Engineer: The target is Lymphocyte antigen 6D-like, from Cyprininae.

Target sequence: MDLQISLFLLFVLFTAGHSFSCYECVSMTGSCSDQKVKTCPSGFSKCTSLTTVTQVGGINQKIKDCTPDCVNGSMNLGIVGTTSVCCNTDLCNVKDAPGIV

Starting minibinder: DEEIERIGKQMKYYFHYLVMNGPTKKEIRIALEKYRHAIKYFKKYDSSRAKEYLKIFESNYEVLKILEEEKN

Co-folded model of the target and the binder:
């Protein structure tokens, strides 16, 4: 099973002809443990991981997706903070962006 | 259900980038109006997924109110 899954993943990479993939997640609970692999549409050459944390209820919101452009950054407004993490290799957005606030 | 997920994702992206860019009071007021409309729309749906999004939207709305007050 593990070998067959590994060969299948290699096959997908080769048949996609340099196709680009990212993790996809829209978190409701602050967890992306169920994140999925998404093949990116044409023109989407980066992966992103976004984390927003609020002090109102301590809600931790996460998004992972393909993106056509992305810039690393963070902003802390006191009551709310957000972090944007970008990368450009296959499935590179496996880790959540760090929370700040 | 597909519509709920699409709009929910859009509203979360909107909030993220609004915060990232350091919003003006005017931008916060526009965001408050957009969130009021999204909350009203999602309240029409009787699904657990819509209720999950509503909790996030109401929390984001409260954050936006606090940010607006800070700019007085």
């Amino acid at each position: 099973m593990d070998l067959q899954i590994s060969l299948f993943l290699l096959f997908v990479l080769f048949t996609a002809g340099h196709s680009f993939s990212c993790y996809e997640c829209v978190s409701m609970t602050g967890s992306c443990s169920d994140q999925k692999v998404k093949t990116c549409p044409s023109g989407f050459s980066k992966c992103t991981s976004l984390t927003t944390v609020t002090q109102v209820g301590g809600i931790n919101q996460k998004i992972k997706d393909c993106t056509p452009d992305c810039v690393n950054g963070s902003m802390n407004l006191g009551i709310v903070g957000t972090t944007s993490v970008c990368c450009n290799t296959d499935l590179c957005n496996v880790k959540d962006a760090p929370g700040i606030v | 259900d597909e519509e709920i997920e699409r709009i929910g994702k859009q509203m979360k992206y909107y909030f993220h980038y609004l915060v990232m860019n350091g919003p003006t009071k005017k931008e916060i007021r526009i965001a408050l109006e957009k969130y009021r409309h999204a909350i009203k729309y999602f309240k029409k749906y009787d699904s657990s997924r819509a209720k999950e999004y509503l909790k996030i939207f109401e929390s984001n709305y409260e954050v936006l109110k606090i940010l607006e007050e800070e700019k007085n």

Analyst: Every structure and outcome here is computed, not measured in an assay.

Engineer: The first design changes the binder with p.Lys9Gln, p.Glu52Val and p.Ile66Thr. Lys9 forms salt bridges with target Glu24 and Asp65, while Glu52 rests on target Met28 and Ile66 on Ile79. Where does predicted binding stand against the starting template?

Analyst: Far behind. Gln9 and Val52 only graze the target, though Thr66 keeps its contact. Neutral glutamine cannot form those salt bridges, a plausible cost, but the substitutions aren't separated.

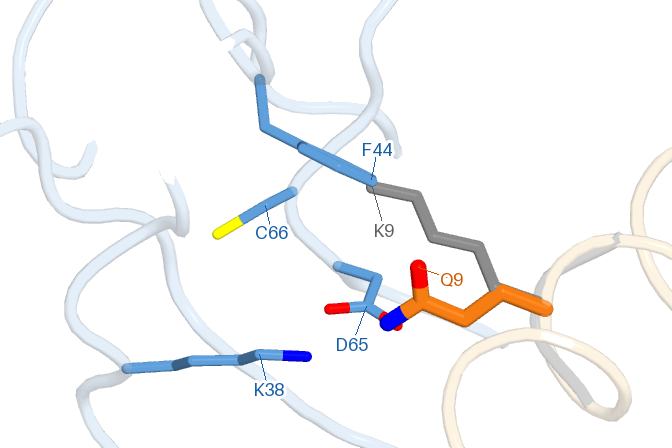
Binder p.Lys9Gln near target Lys38 and Asp65, old binder overlaid on the new pose, with the old side chain gray, the new orange and target residues blue. Only one of the repeated predictions is pictured each time, with dashes for its possible hydrogen bonds; a bond that most other predictions lack is treated as absent in the text.

Engineer: Binder Met20 lies across target Gly73, Ser74 and Thr82 to Ser84, and Ile56 against target Ile59 and Gln61. Are p.Met20Tyr and p.Ile56Tyr a good idea?

Analyst: A bad one: predicted binding drops sharply, and no reliable pose emerges. Either ring might crowd the interface.

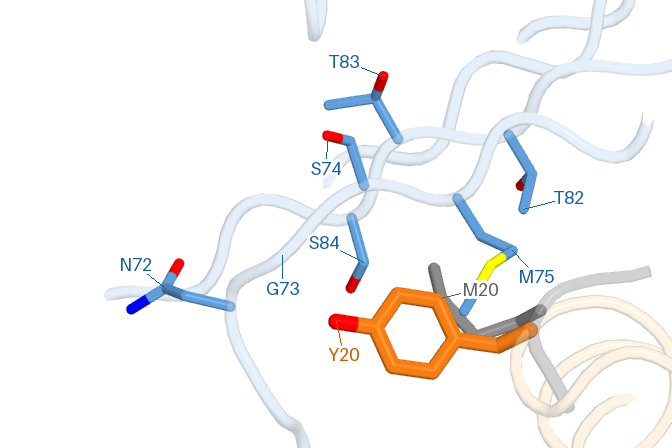
Binder p.Met20Tyr with target Gly73, Ser74 and Thr82.

Engineer: Do p.Ile56Gln, p.Val63Ile and p.Glu70Phe weaken the template? Besides Ile56's contacts, Val63 sits against target Thr54, Val56 and Val80, and Glu70 brushes Leu77.

Analyst: Yes, predicted binding is weaker. Gln56 meets target Val26, Ile63 moves toward Thr52, and Phe70 reaches Val56 and Ile79. The binder shifts and its Lys9 loses both salt bridges, which may outweigh the new packing.

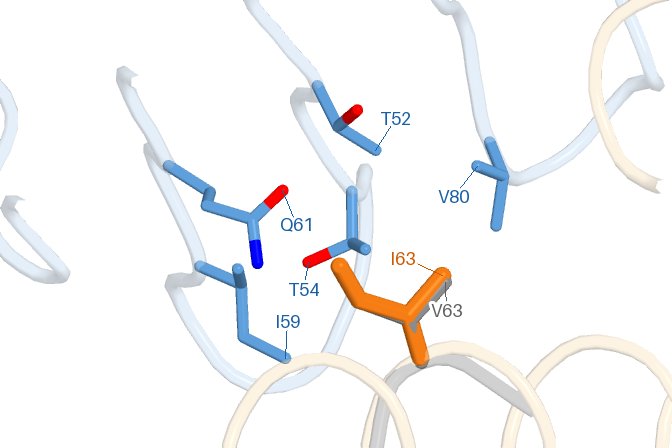
Binder p.Val63Ile with target Thr52, Thr54 and Val80, old binder overlaid on the new pose.

Engineer: Where do p.Phe15Glu, p.Val19Leu and p.Asn60Ser stand? Phe15 covers target Thr52 and Val80, Val19 touches Leu77, Val80 and Thr82, and Asn60 hydrogen-bonds to Gln61.

Analyst: Behind the template, as modelled. Leu19 keeps the same partners, but Glu15 and Ser60 hardly reach the target, and binder Lys9 loses its salt bridges. Trading a ring for a charge probably suits that nonpolar patch poorly.

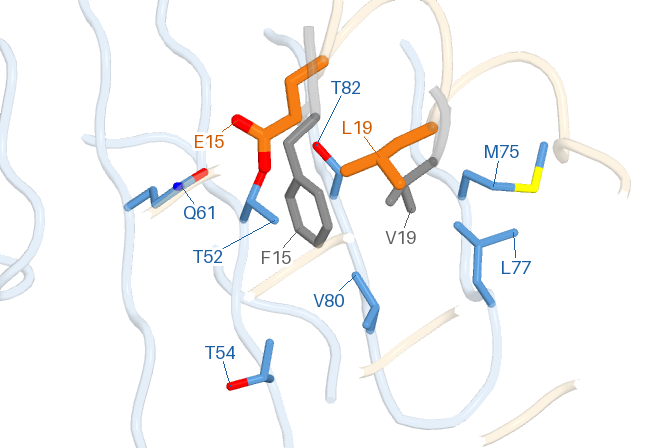
Binder p.Val19Leu and p.Phe15Glu with target Thr52, Leu77, Val80 and Thr82.

Engineer: Binder Tyr13 leans on target Leu50 and Ile63 and hydrogen-bonds to Asp65. Is p.Tyr13Asn alone a good idea?

Analyst: No, expected affinity falls steeply. Asn13 makes no lasting contact, the pose moves, and binder Lys9's salt bridges break. Short, polar asparagine seems unable to cover those hydrophobic residues.

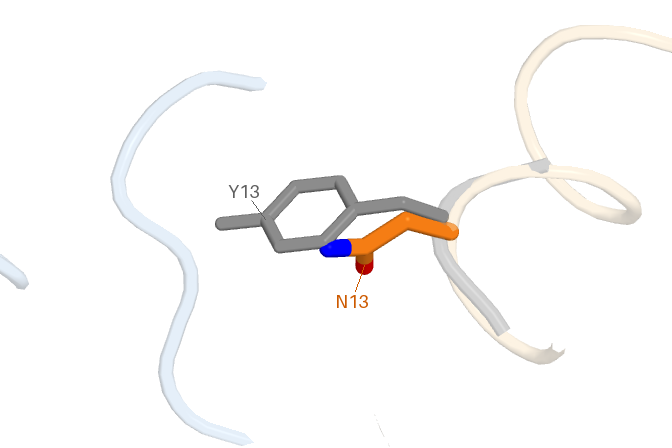
Binder p.Tyr13Asn, old binder overlaid on the new pose, with no target residue close enough to draw.

Engineer: Does p.Lys65Glu weaken binding? Binder Lys65, on the third helix, has no regular target partner.

Analyst: No, predicted binding is about unchanged. Glu65 also stays clear, presumably why the charge reversal matters little. The starting design remains the template.

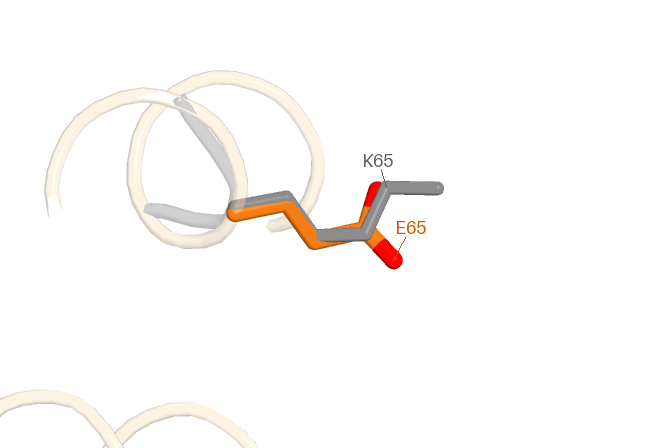
Binder p.Lys65Glu, with no target residue close enough to draw.

Engineer: Where do p.Glu52Tyr, p.Lys55Leu and p.Leu67Val stand? Glu52 touches target Met28, Lys55 skims Ile59, and Leu67 meets Leu77 and Ile79.

Analyst: Far behind in the prediction. Tyr52 finds target Val26, Leu55 skims Met28, and Val67 trades Ile79 for Val80. The pose shifts, again without binder Lys9's salt bridges. Valine may be too short for that loop, though any of the three could contribute.

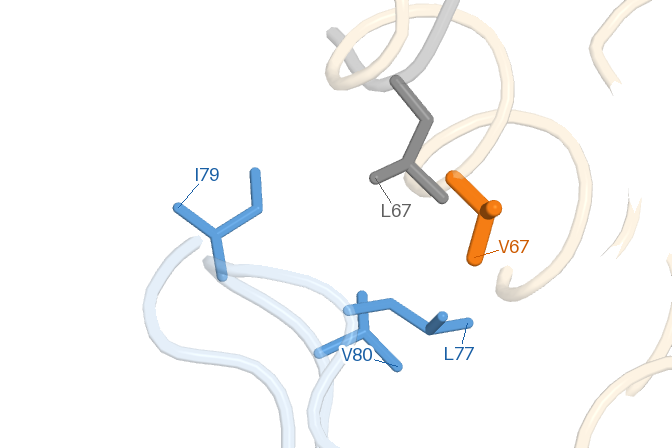
Binder p.Leu67Val with target Leu77, Ile79 and Val80.

Engineer: Are p.Lys9Gln, p.Tyr13Lys and p.Val63Leu a good idea? They replace the binder's partners for target Glu24 and Asp65, Leu50 and Ile63, and Thr54, Val56 and Val80.

Analyst: No, computed binding drops heavily, with no dependable pose. Removing salt bridges while placing a charge beside hydrophobic residues could explain it.

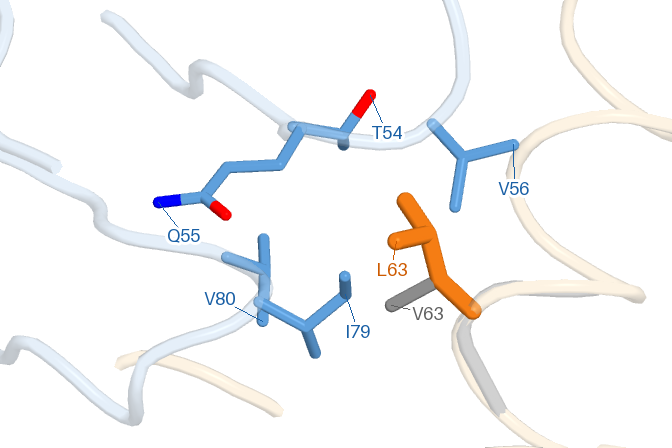
Binder p.Val63Leu overlaid on the template's pose, with target Thr54, Val56 and Val80.

Engineer: Do p.Glu2Pro, p.Lys25Leu and p.Tyr53Phe make a weaker binder? Of these, only Tyr53 steadily touches the target, at Met28.

Analyst: No, a stronger one by prediction, and it becomes the template. Phe53 contacts both target Val26 and Met28, a nonpolar pair that may prefer a ring without a hydroxyl. Pro2 and Leu25 stay off the interface but could act through the fold.

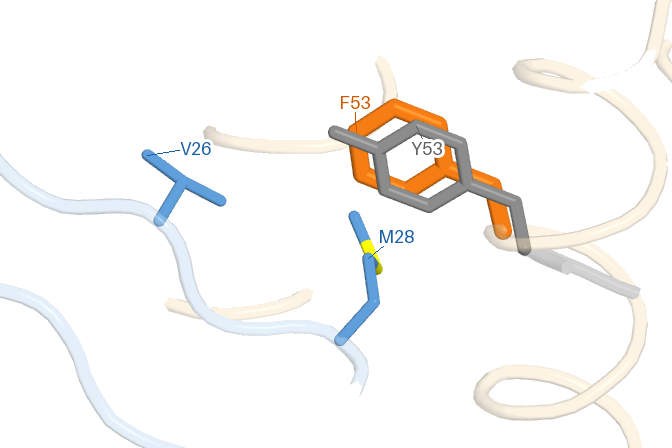
Binder p.Tyr53Phe with target Val26 and Met28.

Engineer: Where do p.Tyr13Leu and p.Ile56Ala stand? In this template, Tyr13 touches target Leu50 and Ile63, and Ile56 touches Ile59 and Gln61.

Analyst: Ahead in predicted binding, so both carry forward. Leu13 keeps target Ile63, Ala56 meets Met28 and Gln61, and binder Lys12 moves from Val26 to Met28. Leucine preserves the hydrophobic character asparagine lacks, and alanine may let the helix settle closer. Their shares are unresolved.

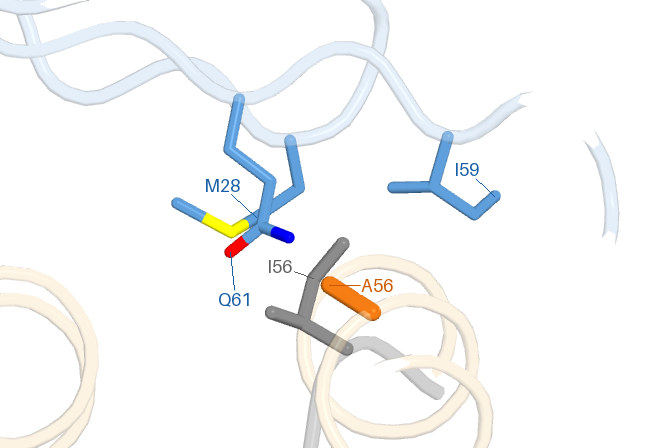
Binder p.Ile56Ala with target Met28, Ile59 and Gln61.

Engineer: Are p.Lys55Val and p.Ser59His a good idea? Lys55 grazes target Ile59, while Ser59 touches it and hydrogen-bonds to Thr54 and the Val56 backbone.

Analyst: No, predicted binding drops. Val55 still only grazes, while His59 keeps both hydrogen bonds and adds packing. Binder Glu52 loses target Thr29 and Ala56 loses Gln61, but the contacts don't clearly explain the decline.

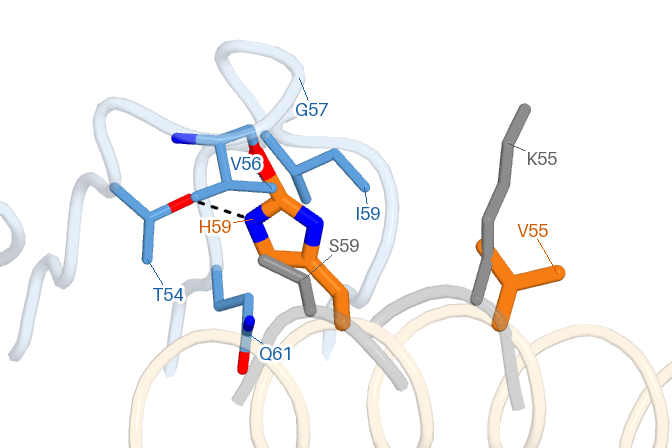
Binder p.Ser59His and p.Lys55Val with target Thr54, Val56 and Ile59.

Engineer: Do p.Leu13Ala, p.Phe53Asn and p.Ser59Thr weaken it? Leu13 touches target Ile63, Phe53 covers Val26 and Met28, and Ser59 makes those hydrogen bonds.

Analyst: Yes, it is predicted to be weaker. Ala13 scarcely reaches target Ile63, Asn53 retains only Met28, and Thr59 rests on Val56 without either hydrogen bond. Each loss could contribute.

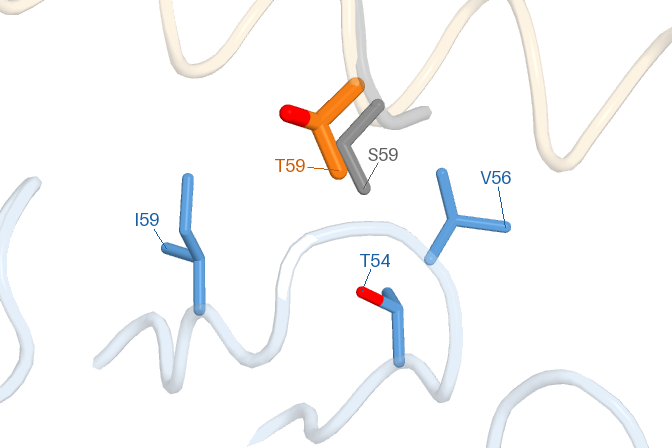
Binder p.Ser59Thr with target Thr54, Val56 and Ile59.

Engineer: Where do p.Met20Asn, p.Arg49Tyr and p.Ala56Lys stand? Met20 spans target Gly73, Ser74, Thr82 and Thr83, Arg49 hydrogen-bonds to the Val26 backbone, and Ala56 touches Met28 and Gln61.

Analyst: Far behind, with no trustworthy pose predicted. Asparagine offers less packing surface, tyrosine may miss the backbone bond, and lysine may not fit alanine's space.

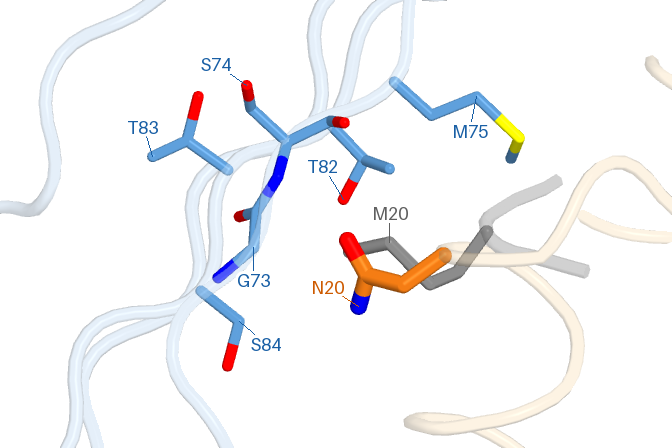
Binder p.Met20Asn with target Gly73, Ser74 and Thr82.

Engineer: Are p.Phe15Ile, p.Val63Leu and p.Leu67Gln a good idea? Phe15 and Val63 share target Val80, and Leu67 lies on Leu77 and Ile79.

Analyst: No, expected binding plunges and the pose is uncertain. All three border one hydrophobic patch, so altered shapes and added polarity may spoil the fit.

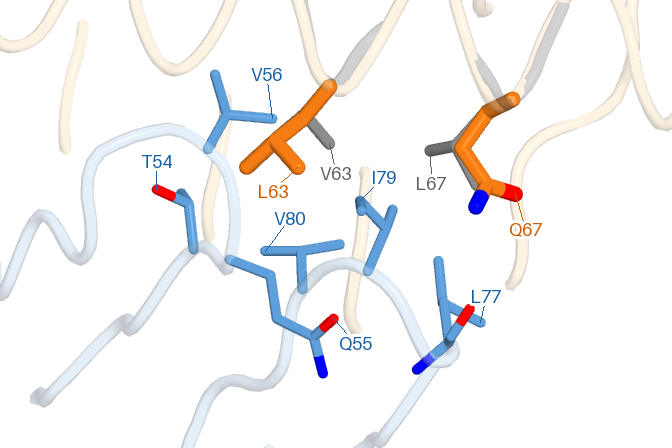
Binder p.Val63Leu and p.Leu67Gln overlaid on the template's pose, with target Val56, Leu77, Ile79 and Val80.

Engineer: Do p.Leu13Gln and p.Leu67Ser weaken it? These leucines contact target Ile63 and the Leu77–Ile79 loop, respectively.

Analyst: Yes, greatly, by prediction, and no convincing pose forms. Polar side chains probably serve these greasy sites poorly.

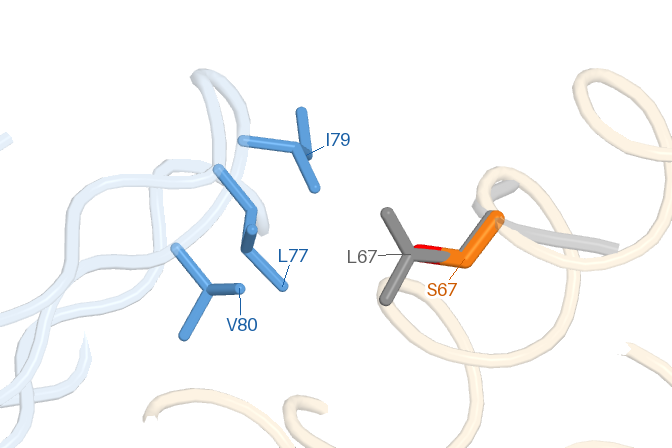
Binder p.Leu67Ser overlaid on the template's pose, with target Leu77, Ile79 and Val80.

Engineer: Where do p.Val19Ile, p.Met20Tyr and p.Ala56Ser stand? Val19 touches target Leu77, Val80 and Thr82, Met20 the strands around Ser74 and Thr82, and Ala56 Met28 and Gln61.

Analyst: About level in predicted binding, so the template stays. Ile19 keeps its partners, Ser56 keeps target Met28, and Tyr20 lies on Gly73, Ser74 and Ser84 while hydrogen-bonding to the Val71 backbone. Since Tyr20 fits here, its earlier companion Tyr56 looks the likelier culprit, although the templates differ.

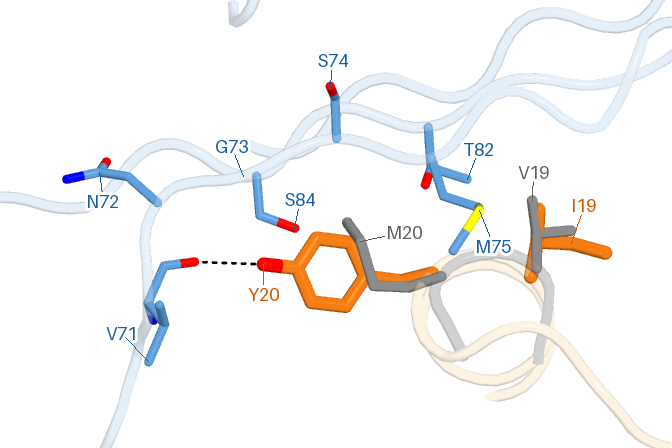
Binder p.Met20Tyr and p.Val19Ile with target Val71, Ser74, Leu77 and Thr82.

Engineer: Binder Lys12 touches target Met28, Gln61 and Ile63 and hydrogen-bonds to Thr52. Is p.Lys12Leu a good idea?

Analyst: Yes, predicted affinity rises, and it becomes the template. Leu12 keeps only target Met28, so the contacts don't explain the gain. Leucine may avoid the cost of partly burying a charge.

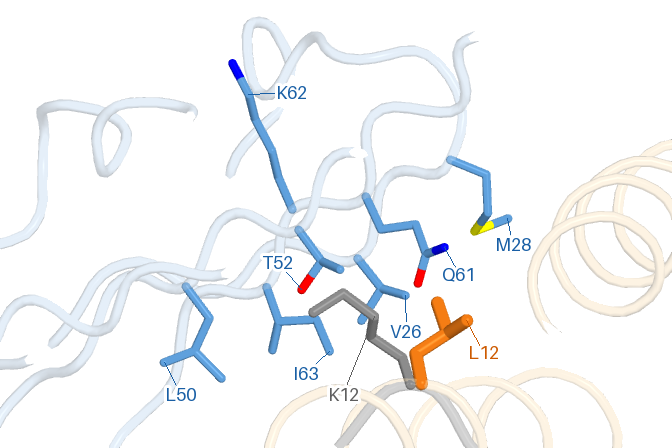
Binder p.Lys12Leu with target Met28, Thr52, Gln61 and Ile63.

Engineer: Which design is best overall?

Analyst: That one, predicted to bind far better than the start, with a confidently modelled interface. It carries p.Glu2Pro, p.Lys12Leu, p.Tyr13Leu, p.Lys25Leu, p.Tyr53Phe and p.Ile56Ala.

Final sequence: DPEIERIGKQMLLYFHYLVMNGPTLKEIRIALEKYRHAIKYFKKYDSSRAKEFLKAFESNYEVLKILEEEKN

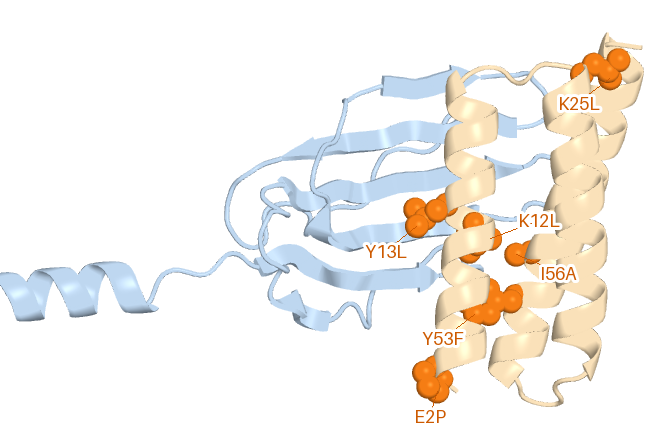
The final complex, target pale blue and binder pale orange, with side chains changed from the start as orange spheres.

Engineer: What does this target want from a binder?

Analyst: The predictions favor hydrophobic faces on the first and third helices. Binder Leu12, Phe53 and a small residue at 56 gather around target Met28, and Leu13 covers target Ile63. Binder Phe15, Val19, Val63, Ile66 and Leu67 cover the patch around target Leu77, Ile79 and Val80. Position 20 suits a large side chain, methionine or apparently tyrosine.

They also favor keeping the polar anchors: binder Lys9 to target Glu24 and Asp65, His16 to Thr82, Arg49 to the Val26 backbone, Ser59 to Thr54 and the Val56 backbone, and Asn60 to Gln61.

They disfavor polar or very small residues at binder position 13, shorter or polar ones at 67, and bulky ones at 56 or anything larger than valine at 63. Most of this comes from combined substitutions; among these preferences, only leucine over lysine at 12 and tyrosine over asparagine at 13 are isolated.